The target is acylphosphatase from Gnathostomata, the jawed vertebrates.

Target sequence: MKAKTALFQTLFLYLLLLKATTMSEELLSVDYEVYGKVQGVFFRKYTQSEGKKLGLVGWVQNTPAGTVQGQLQGPASKVKQMQEWLRTTGSPQSRIIKAEFNNEKTIENLDFKDFKVAR

Starting nanobody, numbered like the target, sequentially along its chain: QVQLQESGGGLVQAGGSLRLSCAASGSPVSLYVTTWYRQAPGKQREWVATMNTAGNTFYASSVEGRFTLSRDNAKNTVYLQMNSLKPEDTAVYYCNLRRGSADYWGQGTQVTVSS

Predicted complex (target, then binder):
């Protein structure tokens, strides 16, 4: 009885681990643009910091039109978390009116090695 | 890698129209934020208009309502349609393409508006 229970628990934990390792997360690439009070408020620095914290790669850049643009790449769940941060949070002094996302696609390889602020 | 060729400048009477072209080679123009600047003699370079990668357009107040950006992906070209031209629009017009660390400029095209 106790040996049979321990074997079942060990097999169950093994199957959970096997399932987790076989359900590897797809990589996504997405382009973004953020509208609002998003320049002159350290938005790019905070975006870089949040992207790195989430293990994402890409870039962030001010545009002449007063928006912030960039590209995000990484595991799908982390990309989606970053999209929510861009939609709702941003830097402390920013005021986000909206965030747009375009060209969302599955990728096989990351196109960047880091998350950079582009001038 | 990416090369830009502006064209379409020239001499035009006030009230007239010109269409500037920014033709790119080496990469799809739609991947870049496209910006037109202009510079009159003795003046600082001035922002005119921007098209983002989604195709949304933004204009300086001095040209809003008179100038229109458009993009033809098949020709890999961004256009600046300039209507109701004024002598104050006289300048060299420059096209710029930017995406992350990439930053490309054309040579400029002269626009001269006579009164």
């Amino acid at each position: 009885m106790k040996a049979k229970t321990a074997l079942f628990q060990t097999l169950f934990l093994y199957l959970l681990l096997l399932k987790a390792t076989t359900m590897s997360e797809e990589l996504l690439s997405v382009d973004y643009e953020v509208y609002g009070k998003v320049q002159g408020v350290f938005f790019r620095k905070y975006t870089q910091s949040e992207g790195k914290k989430l293990g994402l790669v890409g870039w962030v850049q001010n545009t002449p039109a007063g928006t912030v643009q960039g590209q995000l790449q990484g595991p799908a769940s982390k990309v989606k978390q970053m999209q929510e941060w861009l939609r709702t949070t941003g830097s402390p002094q920013s005021r986000i009116i909206k965030a747009e996302f375009n060209n969302e696609k599955t990728i096989e390889n990351l196109d960047f090695k880091d998350f950079k602020v582009a001038r | 890698q990416v090369q830009l060729q502006e064209s379409g400048g020239g001499l035009v009477q006030a009230g007239g129209s010109l269409r500037l072209s920014c033709a790119a080679s080496g990469s799809p123009v739609s991947l870049y934020v496209t910006t037109w600047y202009r510079q009159a003699p003795g003046k600082q370079r001035e922002w005119v208009a921007t098209m983002n990668t989604a195709g949304n357009t933004f204009y300086a107040s001095s040209v809003e309502g008179r100038f229109t950006l458009s993009r033809d992906n098949a020709k890999n070209t961004v256009y600046l349609q300039m209507n109701s031209l004024k002598p104050e629009d006289t300048a060299v017009y420059y096209c710029n393409l930017r995406r992350g660390s990439a930053d490309y400029w054309g040579q400029g095209t002269q626009v001269t508006v006579s009164s």

Every structure and every outcome below was computed by a structure prediction model rather than measured, so whether any of these designs really binds is unknown.

## Step 1: F58Y with R98D

Two changes were made together: F58Y in CDR2 and R98D in CDR3. In terms of binding the target, the pair presumably made the binder inferior to the incumbent, here the starting design. F58 had rested against the target's Y35 and A65, while R98 had hydrogen-bonded to the backbone of the target's R119. The model gave no trustworthy pose for the variant, so its new contacts cannot be read. Aspartate is shorter than arginine and carries the opposite charge, so it probably could not replace the R119 bond, but the pair leaves the blame undivided. The starting design remained the incumbent.

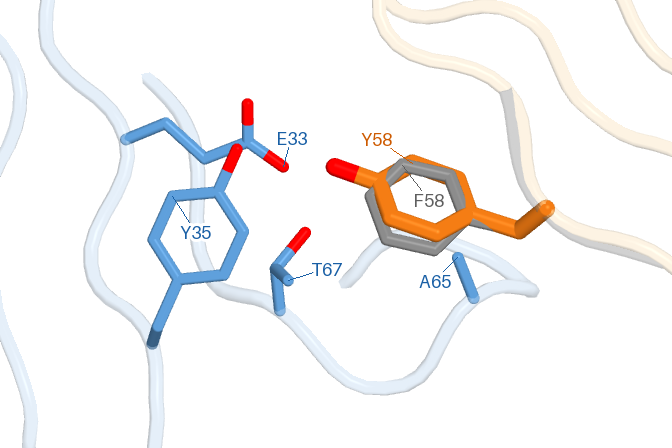
F58Y, with the old side chain in gray, the new one in orange and the target's E33, Y35, A65 and T67 in blue, the variant laid onto the earlier design's pose. Only one of the repeated predictions is pictured each time, with dashes for its possible hydrogen bonds; the description keeps to bonds found in a majority of the models.

## Step 2: R98K with R99F

Two neighbors in CDR3 changed: R98K and R99F. One would expect this variant, compared with the incumbent, to bind the target more tightly. K98 kept the hydrogen bond to the backbone of the target's R119 and also touched the target's Q61. R99 had lain against the target's W59 and hydrogen-bonded to its Q71; F99 gave up that bond but contacted W59, Q69 and Q71. An aromatic ring beside a tryptophan is a likely source of the gain, though the two changes were not separated. Both were carried forward.

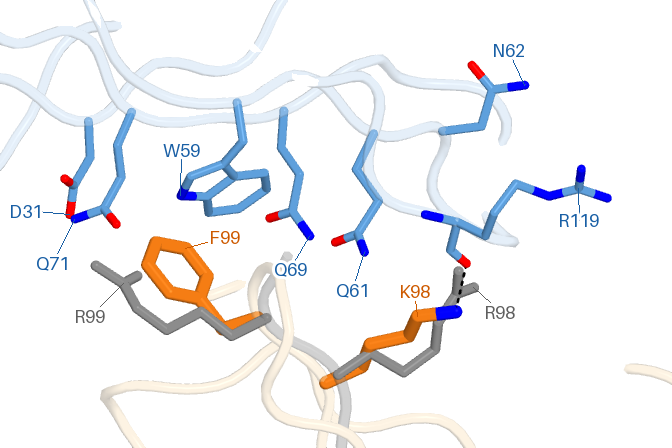
R98K and R99F, with the target's D31, W59, Q61, N62, Q69, Q71 and R119.

## Step 3: T50D with G100Q

The next changes were T50D in CDR2 and G100Q in CDR3. In this variant, recognition of the target was predicted to be far poorer. T50 had sat against the target's A65, and G100 had hydrogen-bonded through its own backbone to the target's Q61. No reliable pose came back, so the fate of these contacts is unknown. One plausible reason is that T50D set a charge beside a nonpolar alanine; the bulk added at G100 may have mattered as well. Neither change was kept.

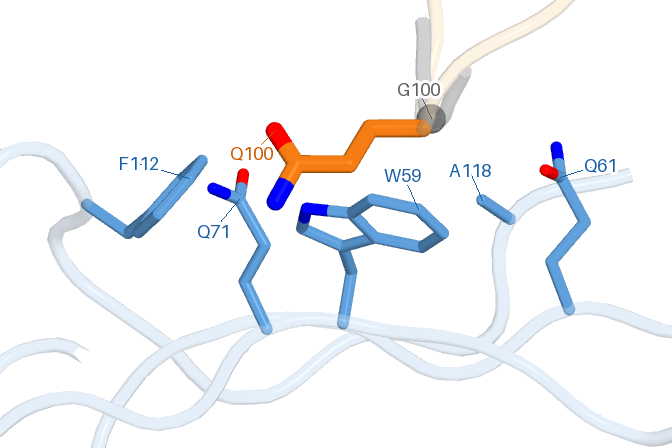
G100Q, with the target's W59, Q61, Q71, F112 and A118, the variant laid onto the earlier design's pose.

## Step 4: T50S with N56R

Two CDR2 positions changed: T50S and N56R. The verdict on this variant, as predicted: a far better binder. S50 lost the contact with the target's A65 and made only a faint one with its P64. N56 had hydrogen-bonded to the target's Y35; R56 kept that bond, lay against the same tyrosine and formed a salt bridge with the target's E100. It also came close to the target's K98, a like charge. The attraction between R56 and E100 probably outweighed that repulsion, but T50S was not tested apart from it. Both changes joined the incumbent.

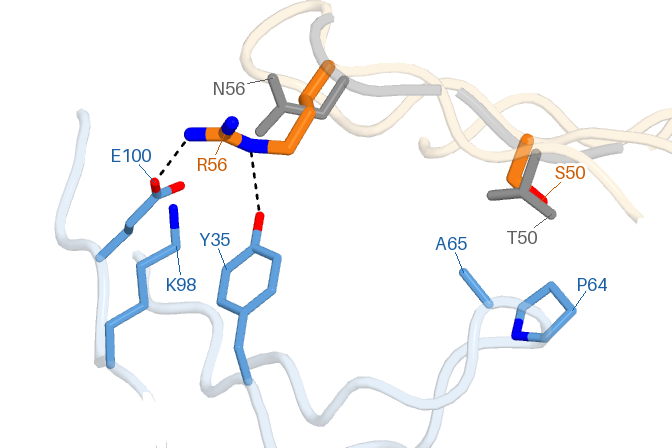
T50S and N56R, with the target's Y35, P64, A65, K98 and E100.

## Step 5: K98R with F99R

Both CDR3 positions from step 2 now became arginine: K98R and F99R. In terms of binding the target, the pair presumably made the binder inferior to the incumbent. R98 reproduced the contacts of the binder's K98, touching the target's Q61 and hydrogen-bonding to the backbone of R119. R99 stayed against the target's W59, regained a hydrogen bond to Q71 and added a salt bridge with D31, but lost touch with Q69. The new polar contacts apparently did not make up for the missing aromatic ring. The incumbent stood.

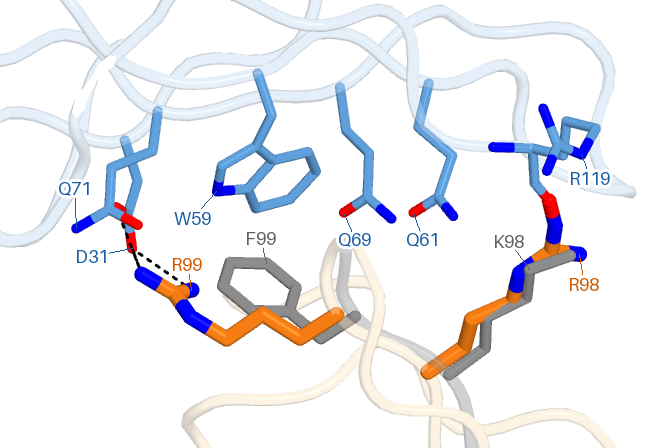
K98R and F99R, with the target's D31, W59, Q61, Q69, Q71 and R119.

## Step 6: K98D

A single CDR3 change, K98D, came next. One would expect this variant, compared with the incumbent, to bind the target much more weakly. The binder's K98 had touched the target's Q61 and hydrogen-bonded to the backbone of R119. The variant's pose was too uncertain to show what replaced those contacts. Aspartate is shorter than lysine and reverses its charge, which probably cost the R119 bond. K98 was retained.

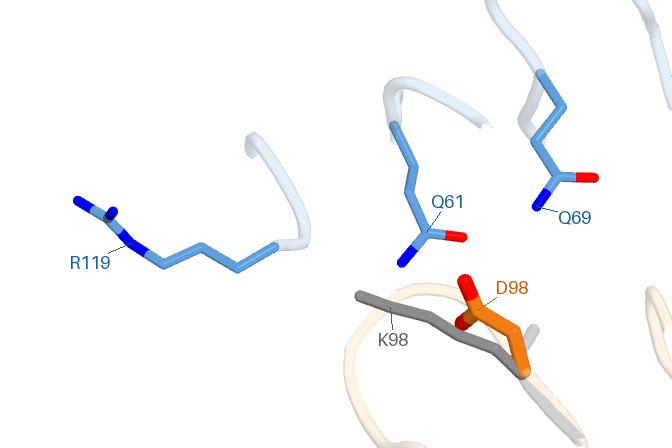
K98D, with the target's Q61, Q69 and R119, the variant laid onto the earlier design's pose.

## Step 7: V33T with F99H

V33T in CDR1 was paired with F99H in CDR3. In this variant, recognition of the target was, by prediction, far poorer. V33 had made only slight contact with the target's Q69, whereas F99 had covered W59, Q69 and Q71. The model was unsure of the pose, so neither new side chain can be placed. Histidine is smaller and more polar than phenylalanine, and may have filled the site less well. The incumbent was unchanged.

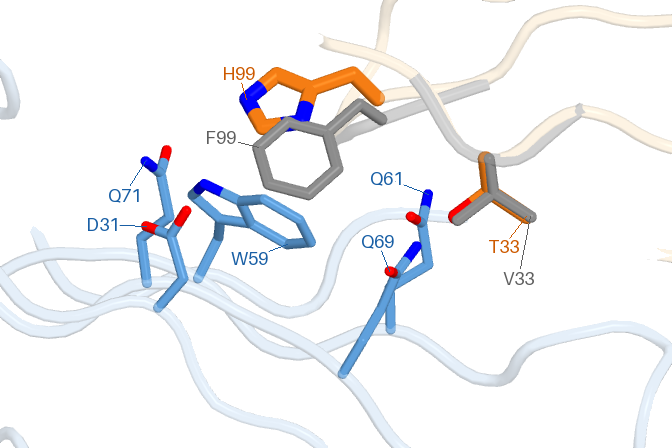
V33T and F99H, with the target's D31, W59, Q61, Q69 and Q71, the variant laid onto the earlier design's pose.

## Step 8: N52Q with F58I

Two CDR2 changes were tried: N52Q and F58I. The predicted verdict on this variant: a far more impaired binder than the incumbent. Q52 kept the hydrogen bond and close contact that N52 had made with the target's E33, and added contact with A65. I58 still touched A65 but lost the target's Y35, while F99 gained contact with D31. Isoleucine has no aromatic ring to set against the tyrosine, a likely part of the loss. Both changes were dropped.

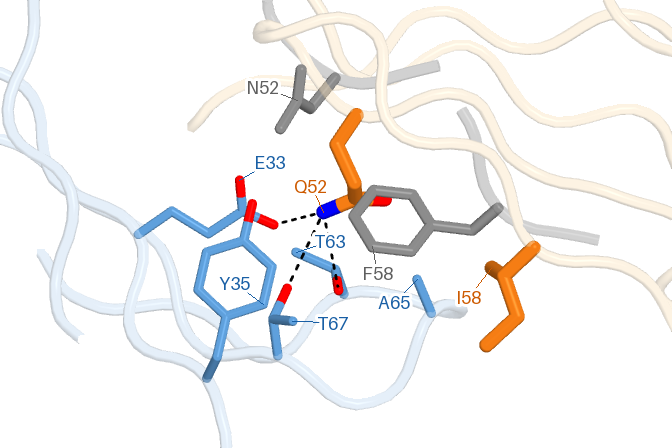
N52Q and F58I, with the target's E33, Y35, T63, A65 and T67.

## Step 9: T35I with N52R

T35I in CDR1 was combined with N52R in CDR2. In terms of binding the target, the pair presumably made the binder far inferior to the incumbent. T35 had rested on the target's P64, and N52 had hydrogen-bonded to the target's E33. Without a dependable pose, the new contacts are unknown. Arginine's charge would in principle suit a glutamate, so charge alone does not explain the result; its greater size, or T35I, may be responsible. T35 and N52 stayed.

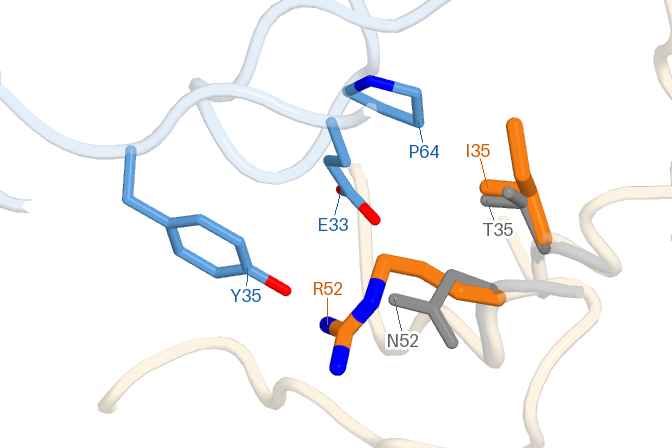
T35I and N52R, with the target's E33, Y35 and P64, the variant laid onto the earlier design's pose.

## Step 10: K98L

K98L was tested alone in CDR3. One would expect this variant, compared with the incumbent, to bind the target much more weakly. The lysine had held the backbone of the target's R119 by a hydrogen bond and lain against Q61. No firm pose emerged for L98. Leucine's side chain cannot hydrogen-bond, so the R119 bond was probably lost. The change was not adopted.

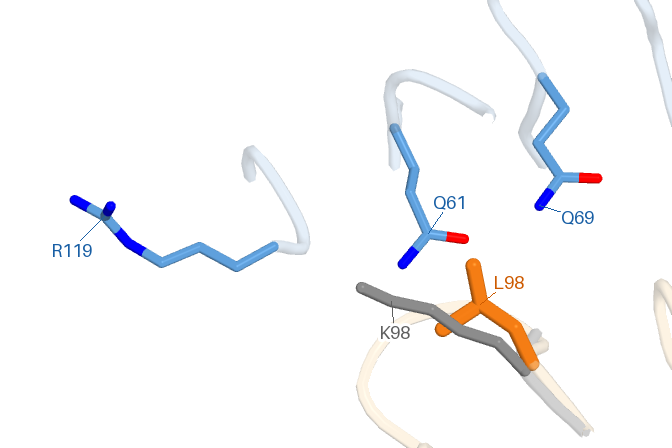
K98L, with the target's Q61, Q69 and R119, the variant laid onto the earlier design's pose.

## Step 11: K98V with F99W

K98V and F99W altered the same two CDR3 neighbors at once. In this variant, recognition of the target was predicted to be far poorer. The binder's K98 had supplied the bond to the backbone of the target's R119, and F99 the contacts with W59, Q69 and Q71. The pose could not be trusted. Valine, like leucine, cannot make lysine's hydrogen bond, which may account for much of the loss; whether tryptophan would serve at position 99 beside K98 remains open. The incumbent held.

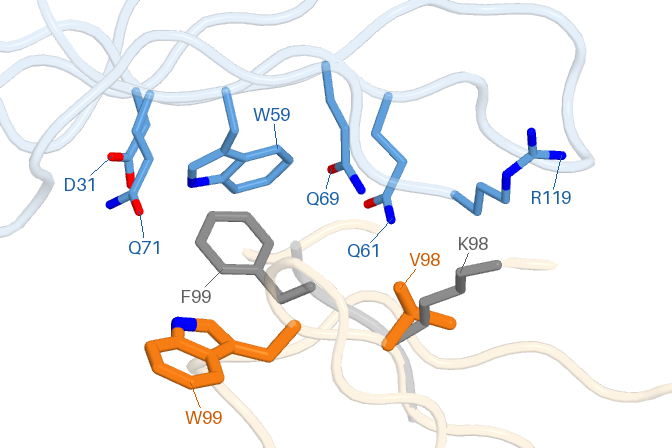
K98V and F99W, with the target's D31, W59, Q61, Q69, Q71 and R119, the variant laid onto the earlier design's pose.

## Step 12: F58D

F58D was a lone change in CDR2. The verdict on this variant, again a prediction: a far poorer binder. F58 had lain against the target's Y35 and A65, and the model could not say with confidence where D58 would go. A small charged group is a poor substitute for a ring beside a tyrosine and an alanine, and that probably explains the drop. F58 was kept.

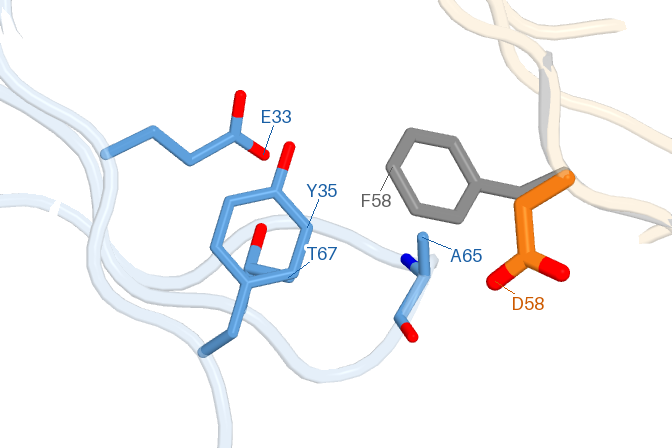
F58D, with the target's E33, Y35, A65 and T67, the variant laid onto the earlier design's pose.

## Step 13: F99Q

F99Q changed one CDR3 residue. In terms of binding the target, it presumably made the binder far inferior to the incumbent. F99 had covered the target's W59, Q69 and Q71; the contacts of Q99 are unclear, as the pose was unreliable. Glutamine is polar and has no ring to set against W59, a likely reason for the loss. With no second change involved, this result points directly at position 99. F99 remained.

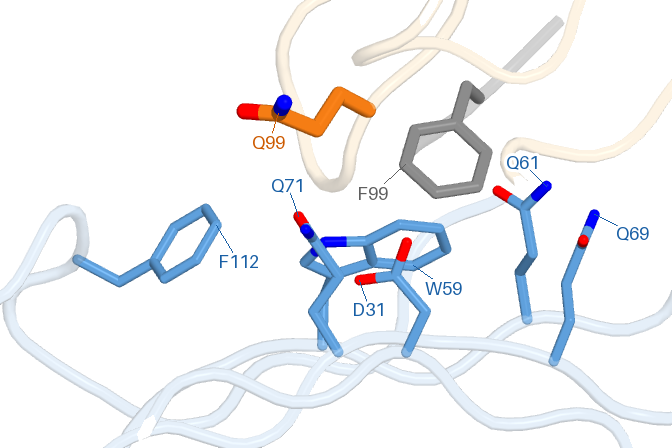
F99Q, with the target's D31, W59, Q61, Q69, Q71 and F112.

## Step 14: A54W with F58L

Two CDR2 changes were made: A54W and F58L. One would expect this variant, compared with the incumbent, to bind the target more weakly. A54 had made only slight contact with the target's N102; W54 reached D31, E33 and N102. L58 still touched Y35 and A65. But the whole pose shifted. T53 gained a hydrogen bond to the target's Q69, and F99 gained Q61 and A118 while losing Q69. R56 left Y35, and the binder's K98 lost its bond to the backbone of R119. The bulky tryptophan may have forced the shift, trading established contacts for new ones. Neither change was carried forward.

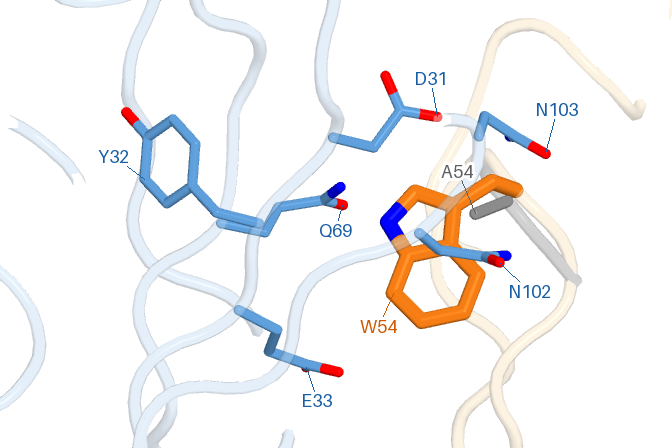
A54W, with the target's D31, Y32, E33, Q69, N102 and N103, the old binder laid onto the new pose.

## Step 15: A54Y with F99Q

A54Y in CDR2 was joined to F99Q in CDR3. In this variant, recognition of the target was, as modelled, far poorer. A54 had contributed little, and F99 had lain over the target's W59, Q69 and Q71. The pose was again too doubtful to interpret. F99Q had already failed alone in the predictions, so it probably accounts for much of the loss, and A54Y evidently did not rescue it. The incumbent was untouched.

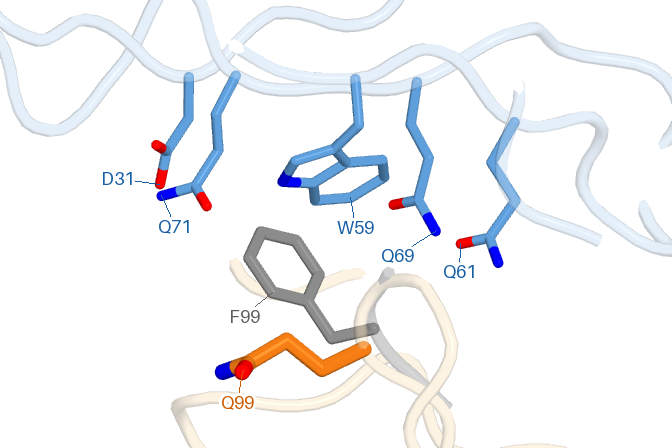
F99Q, with the target's D31, W59, Q61, Q69 and Q71, the variant laid onto the earlier design's pose.

## Step 16: T35Y

T35Y was a single change in CDR1. The predicted verdict on this variant: a far weaker binder. The new tyrosine kept T35's contact with the target's P64 and even gained a hydrogen bond to Q69. Elsewhere, F99 lost contact with Q69, and G100 lost its backbone hydrogen bond to Q61. Tyrosine is much larger than threonine, so it probably crowded out these CDR3 contacts. T35 stayed.

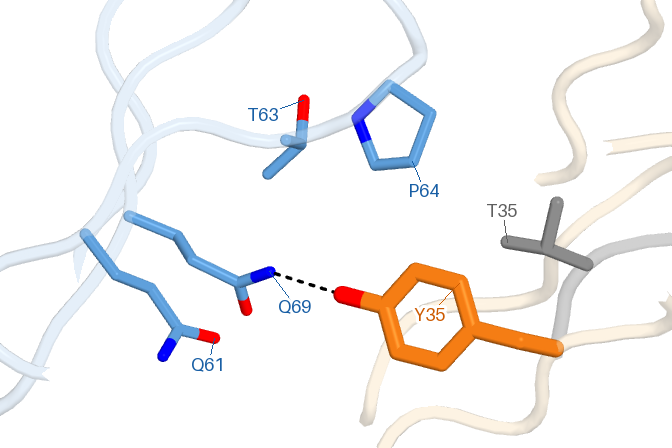
T35Y, with the target's Q61, T63, P64 and Q69.

## Step 17: V33T

V33T, seen in step 7 beside F99H, was now tried alone in CDR1. In terms of binding the target, it presumably made the binder superior to the incumbent. V33 had only grazed the target's Q69; T33 hydrogen-bonded to it, and the framework residue Y37 gained contact with P64. Threonine has a hydroxyl where valine has only hydrocarbon, which suits a glutamine. Since step 7 began from the same incumbent, its loss probably came from F99H. V33T was carried forward.

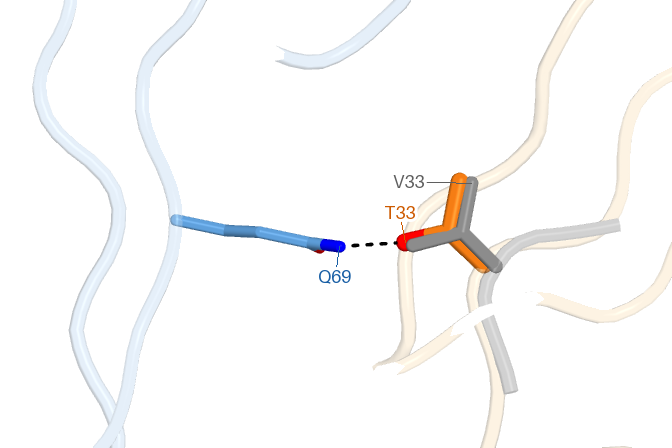
V33T, with the target's Q69.

## Step 18: T35S

T35S trimmed a CDR1 side chain. One would expect this variant, compared with the incumbent, to bind the target about as tightly. T35 had rested on the target's P64, and S35 made only a light contact there. Serine is slightly smaller but keeps the hydroxyl, so little was probably lost. With no predicted gain, T35 was kept.

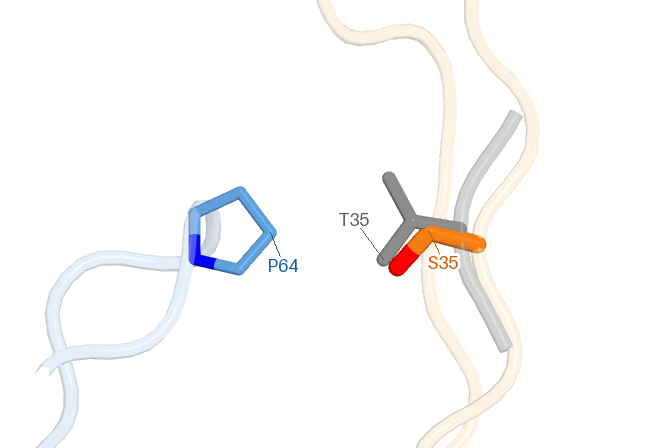
T35S, with the target's P64.

## Step 19: F58N

F58N returned to CDR2 as a single change. In this variant, recognition of the target was predicted to be far poorer. In the incumbent, F58 lay against the target's Y35, A65 and T67; no credible pose showed what N58 did instead. Asparagine is smaller and polar, so it probably could not cover this patch. F58 was retained.

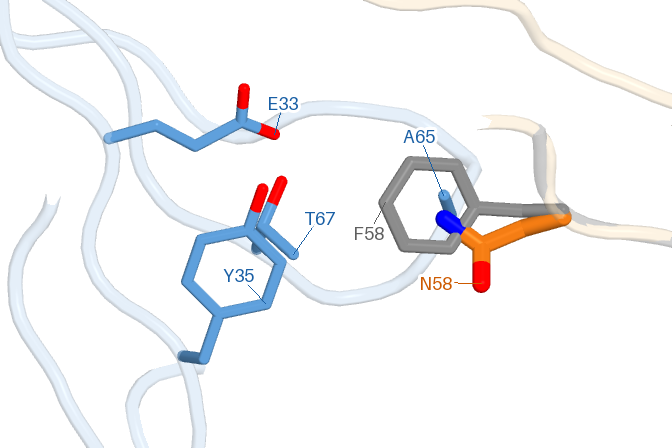
F58N, with the target's E33, Y35, A65 and T67, the variant laid onto the earlier design's pose.

## The overall best

The best design was the incumbent from step 17, which carries V33T, T50S, N56R, R98K and R99F. It is predicted to bind far better than the starting design.

Final design: QVQLQESGGGLVQAGGSLRLSCAASGSPVSLYTTTWYRQAPGKQREWVASMNTAGRTFYASSVEGRFTLSRDNAKNTVYLQMNSLKPEDTAVYYCNLKFGSADYWGQGTQVTVSS

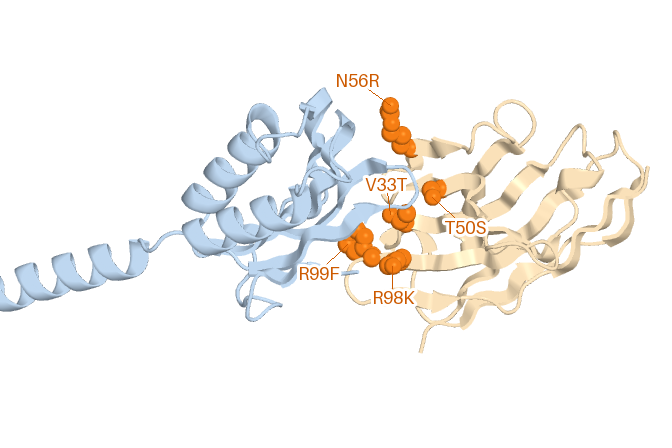
The whole final complex, with the target in pale blue, the binder in pale orange and the side chains that differ from the start as orange spheres.

## What this target wants from a binder

The predictions favor an aromatic side chain at position 99, against the target's W59, Q69 and Q71. Phenylalanine served best; glutamine failed alone, and arginine, histidine and tryptophan failed only in company. Position 98 favors a lysine that reaches the backbone of the target's R119. Aspartate and leucine each failed there alone, while arginine kept the contacts but was never tested by itself.

Position 58 favors phenylalanine over the target's Y35 and A65. Aspartate and asparagine failed alone; tyrosine, isoleucine and leucine lost only alongside other changes. Position 33 favors a small hydroxyl side chain that can bond to the target's Q69. Position 35, facing P64, tolerates threonine or serine but not the bulk of tyrosine.

Other lessons are less certain. R56 arrived with S50, so their shares of a large predicted gain are unknown, and the salt bridge to the target's E100 does not appear in the final model. N52 bonds to the target's E33 and Y35 there, but its replacements were always paired. G100 offers a backbone bond to Q61 and is probably best left small, and large aromatics at position 54 never came with a gain.

What the predictions advise against is polar or charged replacements for F58 and F99, loss of the lysine at 98, and bulk at position 35 that disturbs CDR3. They also suggest that new contacts are a poor bargain when they displace those already made.